Client: My target is an acetyltransferase (GNAT) domain-containing protein from Atopomonas hussainii, possibly just one domain of it, and I have a 63-residue minibinder.

Target: MDLRPLTPANLPAAKALLASAFAADPTHRWLLQAERPGYAQRLNAYLHAYLTYHQSAGLPTLALFSGEDLLAAAWVTPAGYQPEPQAWQALGAEIAERCGGDVLPRLAQLFAFAEQAPHANDYSCLEFIAVSPAAQGQGLGQQLLKVVQQNTPNGLQLMTGNPRAAAFYQRQGFVSWASCKTAEVTQVGFLRG

Starting binder: GVIFPTYNSGTNTIYYFYYDEDEGKLYVKKLDLDTGELVRDKEYEEKNKRLIPWLEIYERSKR

Predicted starting complex, target first:
Amino acid sequence: MDLRPLTPANLPAAKALLASAFAADPTHRWLLQAERPGYAQRLNAYLHAYLTYHQSAGLPTLALFSGEDLLAAAWVTPAGYQPEPQAWQALGAEIAERCGGDVLPRLAQLFAFAEQAPHANDYSCLEFIAVSPAAQGQGLGQQLLKVVQQNTPNGLQLMTGNPRAAAFYQRQGFVSWASCKTAEVTQVGFLRG
Amino acid sequence: GVIFPTYNSGTNTIYYFYYDEDEGKLYVKKLDLDTGELVRDKEYEEKNKRLIPWLEIYERSKR
């Protein structure tokens, strides 16, 4: 198995990986109004917009491959990163156009919660992590998370509305610092120094 | 108008995001406990500079 950053050529596989992982994810289902028709299309558009932004901003990724097969991947925003304002506004505009304007105030709720974190500006943030369904049950999520932690010596933080993911992070030594409710979803903030 | 209140547990303060229709701009206000008035908090606006432009996009699209 090879451990390496994603490249632009990997974008379609990375989108497919995250779309699969987030199909049932409570946060993304709430964010993109999954009760309405077209959730899969809005999720793909949302992921395309963010992954394209993350790549063009030069932000770190880490992925596990078996040959050409993408098995797991993580997206990280380094501690202290400041978005370039025009690119950030363009990302928001694309999300509103492709996913509906109601996504933006929902994302704003998540941003507002994240800014309350004790280390909001001095820990790196794990934006996304996912393991291919075909590769689950082999500890690849734990392996990838350990390397991400090694690459983020200042500390690592994240947020999840998925109870199974929350239990996983607790077992990996993350400590919750708060929770908040976004509609029927309980978002939990985690950190590890 | 007011978009939403948000509570910050670190400061134990409720912040209000206000959209000014005439300017097309969003401001953050908090309750001044001495006067009972909502007052602009530029420091909290800076802290939330990622979400504010996105809320402005949303509010402008409704007009």

What is the site like?

Consultant: It is mainly helical, spanning target Trp88 to Gln116, with loop residue Pro83 and the strand from Trp177 to Cys180 alongside. All structures and outcomes here are computed, not measured. Each step is compared with the baseline, the best design so far.

Client: What does Leu51Phe + Leu55Gln do in the binder's helix?

Consultant: It ranks far lower. Leu51 originally rests against target Ala108, Phe111 and Ala112, and Leu55 against Pro105 and Ala108. The variant cannot be placed reliably. Added bulk or polarity may upset this nonpolar patch, but the two effects cannot be separated.

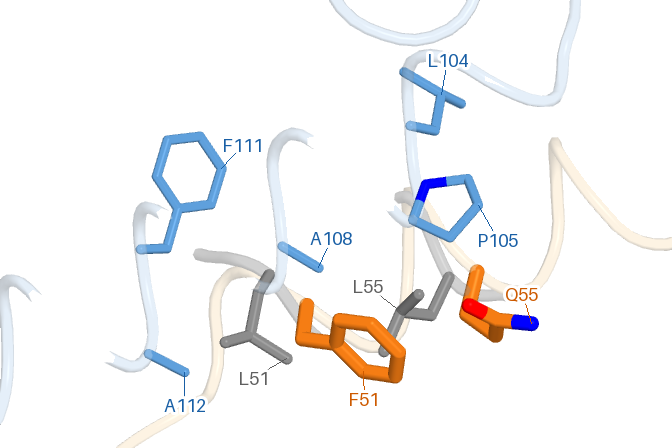
Binder Leu51Phe + Leu55Gln near target Pro105, Ala108, Phe111 and Ala112, with old side chains gray, new ones orange and target residues blue. Dashes in these pictures mark polar contacts in a single prediction; the discussion ignores those that don't recur across predictions.

Client: And Ile57Val?

Consultant: That is a much poorer predicted binder. Ile57 covers target Gly92, Ala93 and Leu104, while the valine version has no dependable binding position. The contacts do not explain why one carbon matters so much.

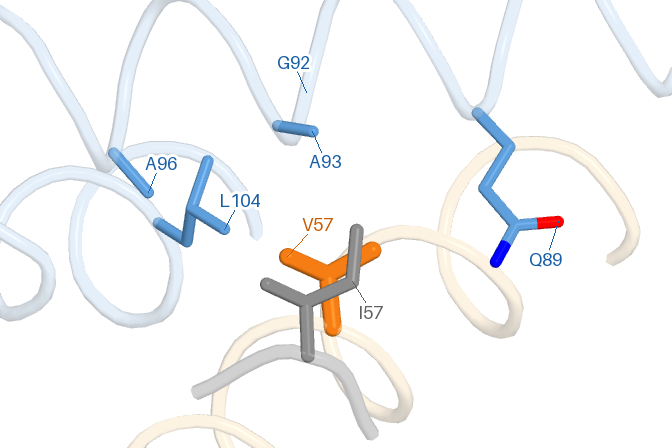
Binder Ile57Val beside target Gly92, Ala93 and Leu104.

Client: How about Thr6Asp + Leu55Glu?

Consultant: The pair is computed to be strongly unfavorable, leaving the complex uncertain. Thr6, on the binder's first strand, only grazes target Ala112 and Gln116. Placing a charge where Leu55 meets Pro105 and Ala108 could be costly, though neither mutation is tested alone.

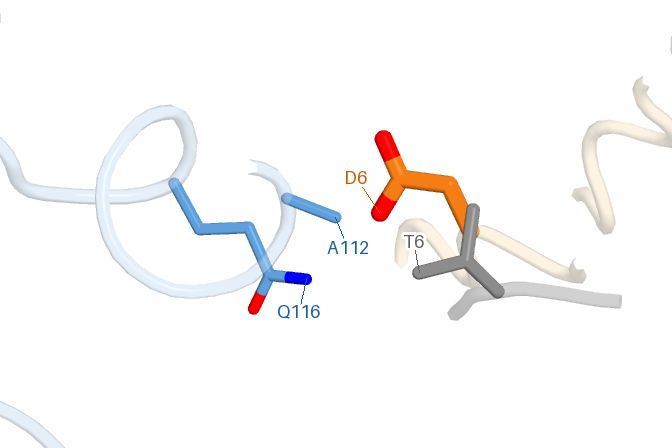
Binder Thr6Asp near target Ala112 and Gln116, with the variant laid onto the earlier design's pose.

Client: What about Asn8Gln, on that same strand?

Consultant: It is predicted to be harmless, without a gain. Asn8 brushes target Gln116, and the longer amide finds no lasting partner, while binder Ile57 picks up Gln89. The starting design remains the baseline.

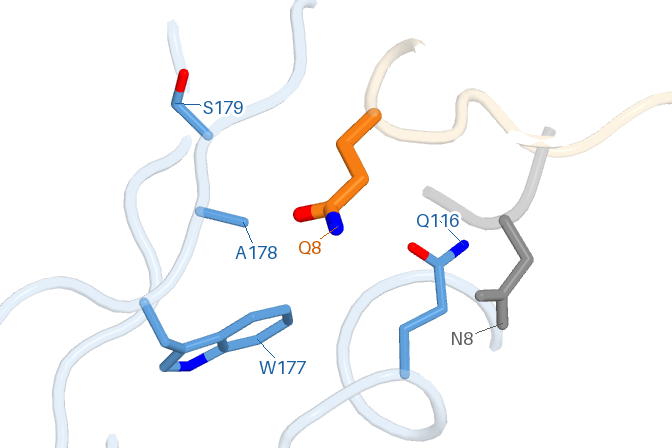
Binder Asn8Gln near target Gln116 and Trp177 to Ser179, with the old binder laid onto the new pose.

Client: What happens with Trp54Met?

Consultant: It is predicted to be very harmful. From the binder's helix, Trp54 hydrogen-bonds to the backbone of target Trp88 and nestles among Trp88, Leu91, Gly92, Ile95, Leu104, Leu107 and Phe111. Methionine has neither the broad ring nor its NH donor, which may be why no convincing complex emerges.

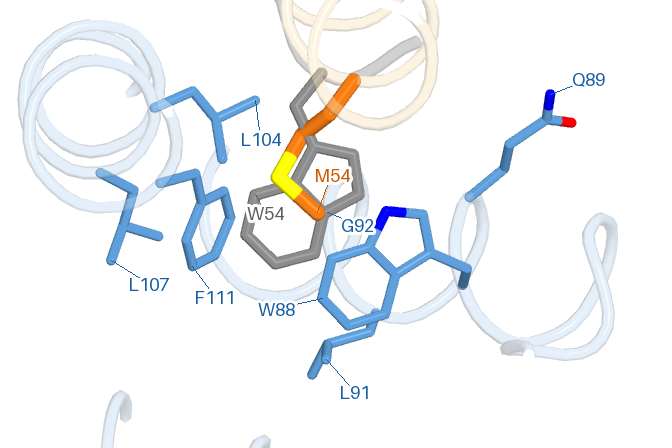
Binder Trp54Met among target Trp88, Leu91, Leu104, Leu107 and Phe111.

Client: And Tyr58Ile, a helical turn along?

Consultant: The design ranks far lower. Tyr58 lies across target Gly101, Asp102 and Pro105, and with isoleucine the binder's placement becomes unreliable. A short, branched side chain probably cannot cover that surface as a flat ring does.

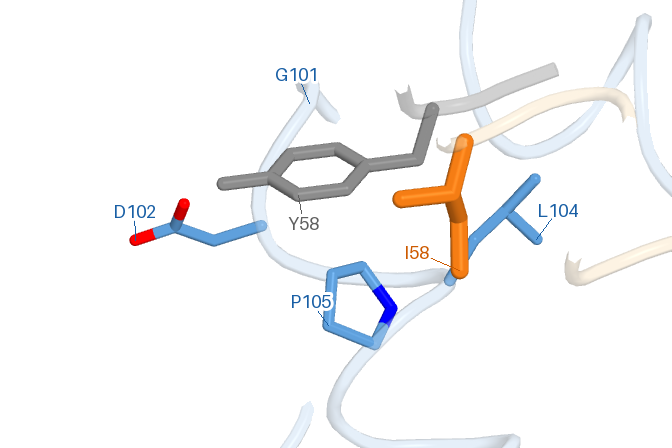
Binder Tyr58Ile by target Gly101, Asp102 and Pro105.

Client: How does Arg50Phe fare?

Consultant: It is a much better predicted binder and becomes the baseline. Arg50, in the helix, touches target Pro83 and Trp88 and forms a salt bridge with Glu115. Phe50 keeps the backbone hydrogen bond to Trp88 and settles against Trp88, Phe111 and Glu115, suggesting that this aromatic corner values a ring above a charge.

Elsewhere, binder Phe4 gains Gln109, Asn8 hydrogen-bonds to Gln116, and Ser9 to the Ser179 backbone. Binder Lys49 loses its hydrogen bond to Gln82, Leu51 leaves Ala112, and Trp54 leaves Ile95.

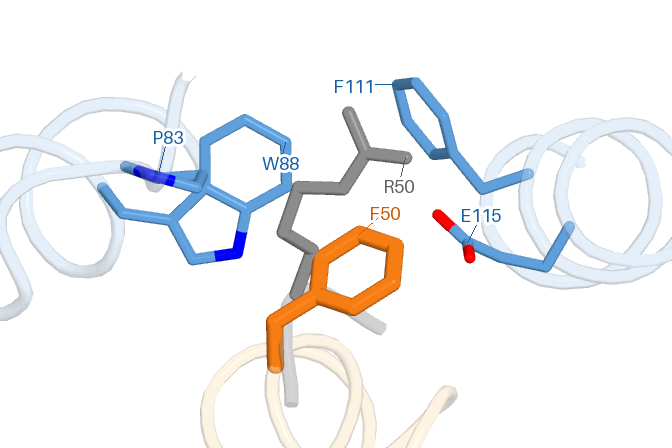
Binder Arg50Phe with target Pro83, Trp88, Phe111 and Glu115.

Client: On that baseline, what does Leu51Trp + Ile57Leu give?

Consultant: A much poorer predicted binder. Trp51 adds target Ala112 to the leucine's Ala108 and Phe111, while Leu57 keeps Ala93 and Leu104 but loses Gly92. Binder Leu55 gains Pro105 and Ala108, and Tyr58 hydrogen-bonds to Asp102, but Asn48 loses Ala112 and Pro53 loses Gln89. The helix may sit less well, through either mutation.

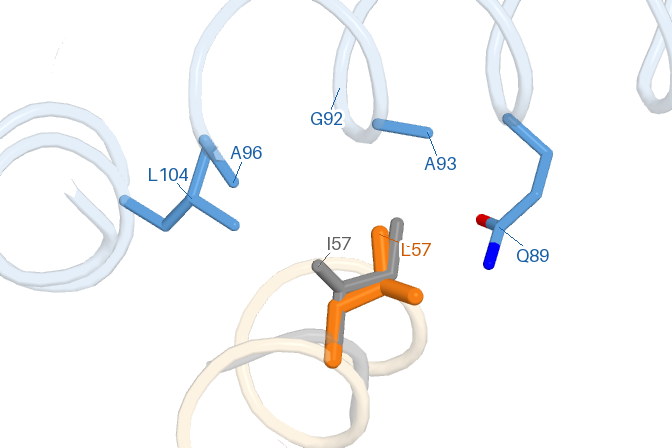
Binder Ile57Leu near target Gly92, Ala93 and Leu104.

Client: What about Pro5Glu in the first strand?

Consultant: It ranks higher and is carried forward. Both residues make the same backbone hydrogen bond to target Gln109, so contacts do not account for the gain. Proline lacks a backbone NH and often suits strands poorly, so the benefit may lie within the binder.

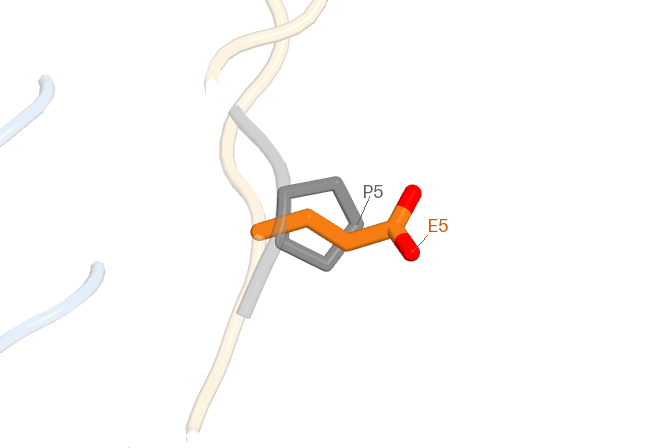
Binder Pro5Glu, with no target residue close enough to be drawn.

Client: And Ile57Thr?

Consultant: The ranking is about level, so Ile57 stays. Threonine keeps target Leu104 and gives up Gly92 and Ala93. It is close to valine in size, so side-chain size alone cannot explain both results, although the baselines differ.

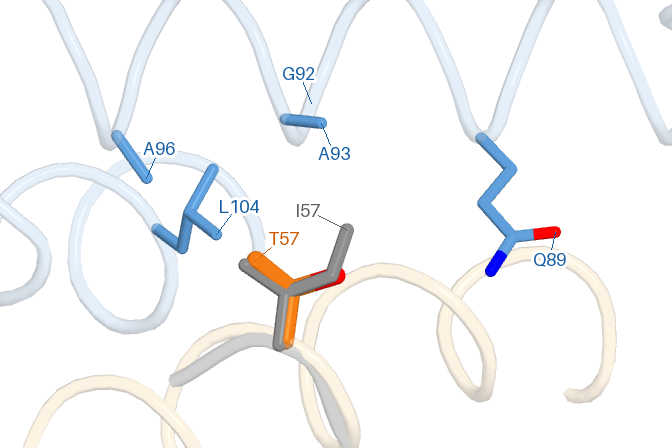
Binder Ile57Thr beside target Gly92, Ala93 and Leu104.

Client: What does Trp54Ile do?

Consultant: It is computed to be unfavorable. Isoleucine still touches target Trp88 but loses the hydrogen bond, along with Leu91, Gly92, Leu104, Leu107 and Phe111. Binder Pro53 gains Trp88, and Tyr58 trades Asp102 for Leu104. As with methionine, being hydrophobic seems insufficient without tryptophan's reach and donor.

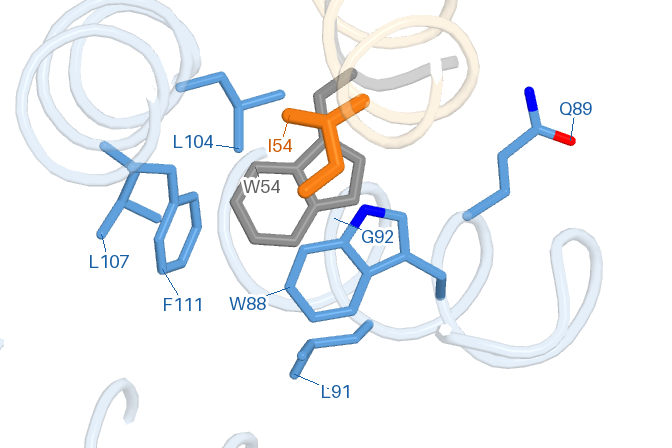
Binder Trp54Ile among target Trp88, Leu91, Leu104, Leu107 and Phe111.

Client: How about Asn48Phe + Leu51Phe in the helix?

Consultant: Together they are predicted to be harmless, but no better, and are not kept. Position 48 shifts from target Ala112 and Glu115 to Ala108, Phe111 and Ala112, while Phe51 adds Leu107. Other contacts reshuffle: binder Thr6 gains a hydrogen bond to Gln116, Glu5 loses its bond to Gln109, and Trp54 swaps Phe111 for Ile95. Gains and losses may cancel.

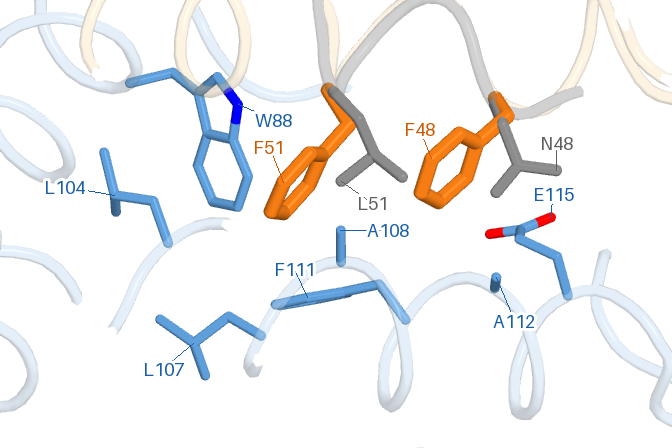
Binder Asn48Phe + Leu51Phe near target Leu107, Ala108, Phe111, Ala112 and Glu115.

Client: And Phe4Ala + Leu51Phe?

Consultant: That ranks far lower. Phe4, on the first strand, covers target Pro105, Ala108, Gln109 and Ala112, whereas alanine only skims the last two. Phe51 adds Ala112, but binder Glu5 loses its bond to Gln109, and Tyr44 its Ala112 hydrogen bond and Glu115 contact. Since Phe51 is tolerated alongside Phe48, losing the Phe4 ring is the likelier cause, though it is not isolated.

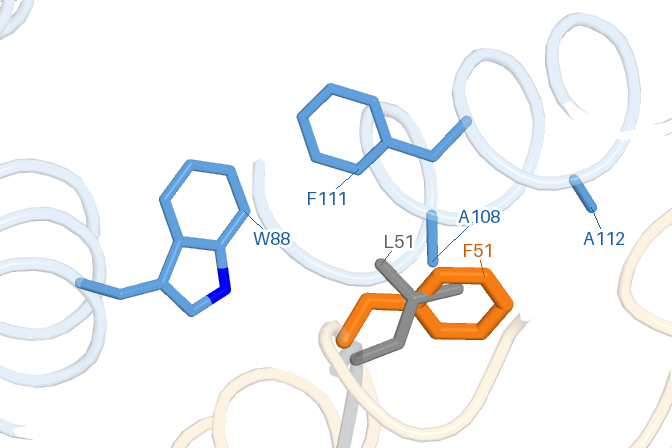
Binder Leu51Phe by target Ala108, Phe111 and Ala112.

Client: What of Asn48Tyr?

Consultant: It is predicted to be harmful. Tyrosine retains target Ala112 and Glu115 and hydrogen-bonds to the Ala112 backbone. Binder Thr6 and Lys47 gain hydrogen bonds too, but Tyr44 loses its bonds to Ala112 and Gln116 and its contact with Glu115. The two tyrosines may compete for space.

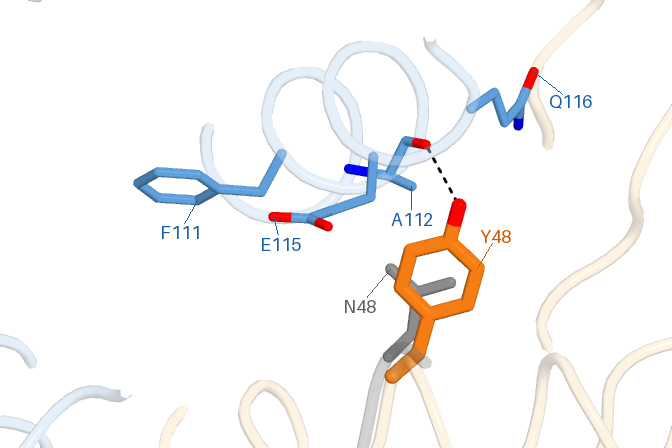
Binder Asn48Tyr near target Ala112, Glu115 and Gln116.

Client: How does Tyr44Leu come out?

Consultant: It is computed to be neutral, and the baseline stands. Tyr44, in the helix, lies against target Ala112, Glu115 and Gln116, hydrogen-bonding to Gln116 and the Ala112 backbone. Leucine merely touches Gln116, so those bonds appear dispensable.

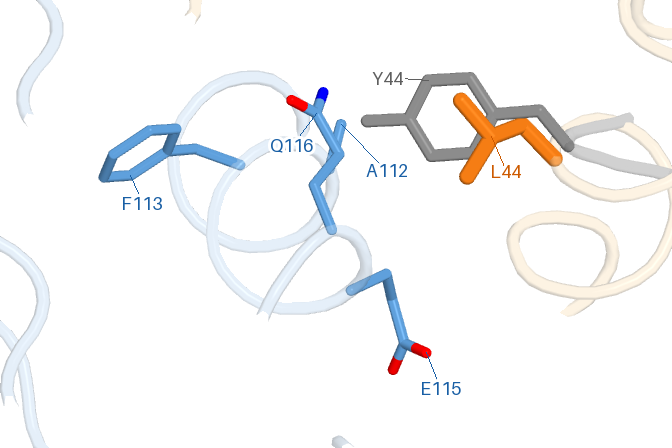
Binder Tyr44Leu beside target Ala112, Glu115 and Gln116.

Client: And Thr13Ile + Tyr44Gln?

Consultant: The pair is predicted to be helpful and joins the baseline. Position 13, on the binder's second strand, has no persistent target contact before or after. Gln44 gives up the tyrosine's bonds and only brushes target Ala112, Glu115 and Gln116, while binder Thr6 gains a hydrogen bond to Gln116. That bond also appears in steps that bring no gain, so the cause is unclear, and neither mutation can take sole credit.

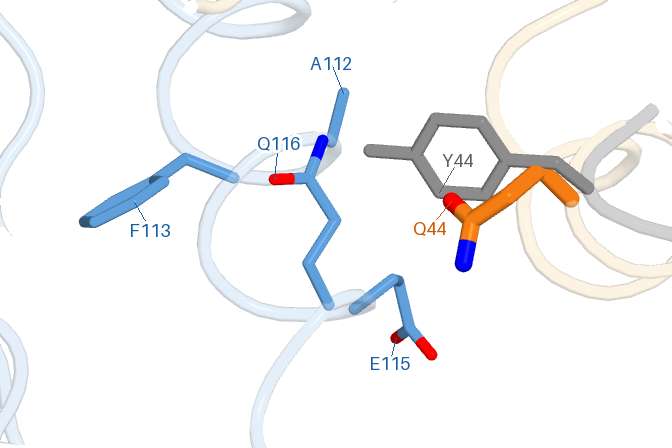
Binder Tyr44Gln near target Ala112, Glu115 and Gln116.

Client: What does Phe50Trp do?

Consultant: It ranks about the same, so Phe50 stays. Tryptophan keeps target Trp88, Phe111 and the backbone hydrogen bond, adds Pro83, and now hydrogen-bonds to Glu115. Either ring seems to satisfy this corner.

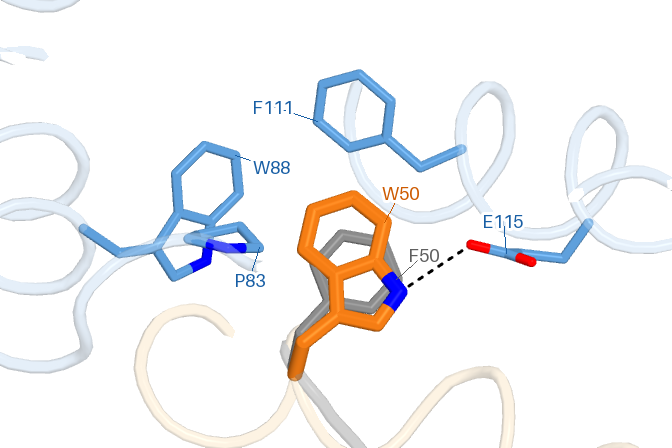
Binder Phe50Trp with target Pro83, Trp88, Phe111 and Glu115.

Client: Which design is best overall?

Consultant: The one carrying Pro5Glu + Thr13Ile + Tyr44Gln + Arg50Phe. It ranks far higher than the start, with a confidently predicted interface.

Final binder: GVIFETYNSGTNIIYYFYYDEDEGKLYVKKLDLDTGELVRDKEQEEKNKFLIPWLEIYERSKR

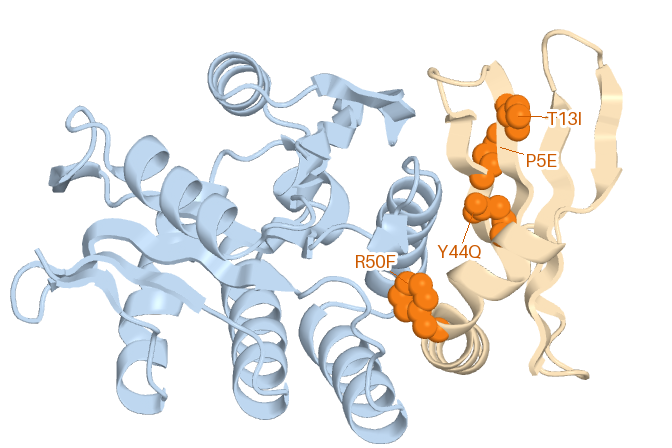
The whole final complex, with the target pale blue, the binder pale orange and side chains that differ from the start as orange spheres.

Client: So what does this target want from a binder?

Consultant: The predictions favor a helix presenting aromatic side chains: phenylalanine or tryptophan at binder position 50 against target Trp88 and Phe111, tryptophan at 54 reaching between Trp88, Leu91 and Leu107, and tyrosine at 58 over Gly101 to Pro105. Leu51 and Ile57 fill in beside them, although Thr57, and Phe51 paired with Phe48, are tolerated.

On the binder's first strand, they favor glutamate over proline at 5 and probably a ring at 4, against target Ala108, Gln109 and Ala112. Binder Thr6 and Asn8 hydrogen-bond to Gln116, and Ser9 to Ser179, while position 44 needs no ring.

They argue against nonaromatic replacements at 54 or 58, tyrosine at 48 and, on the starting design, valine at 57. Polar or charged residues at 55 and tryptophan at 51 are suspect, but appear only in pairs. Extra contacts alone do not reliably improve predicted binding.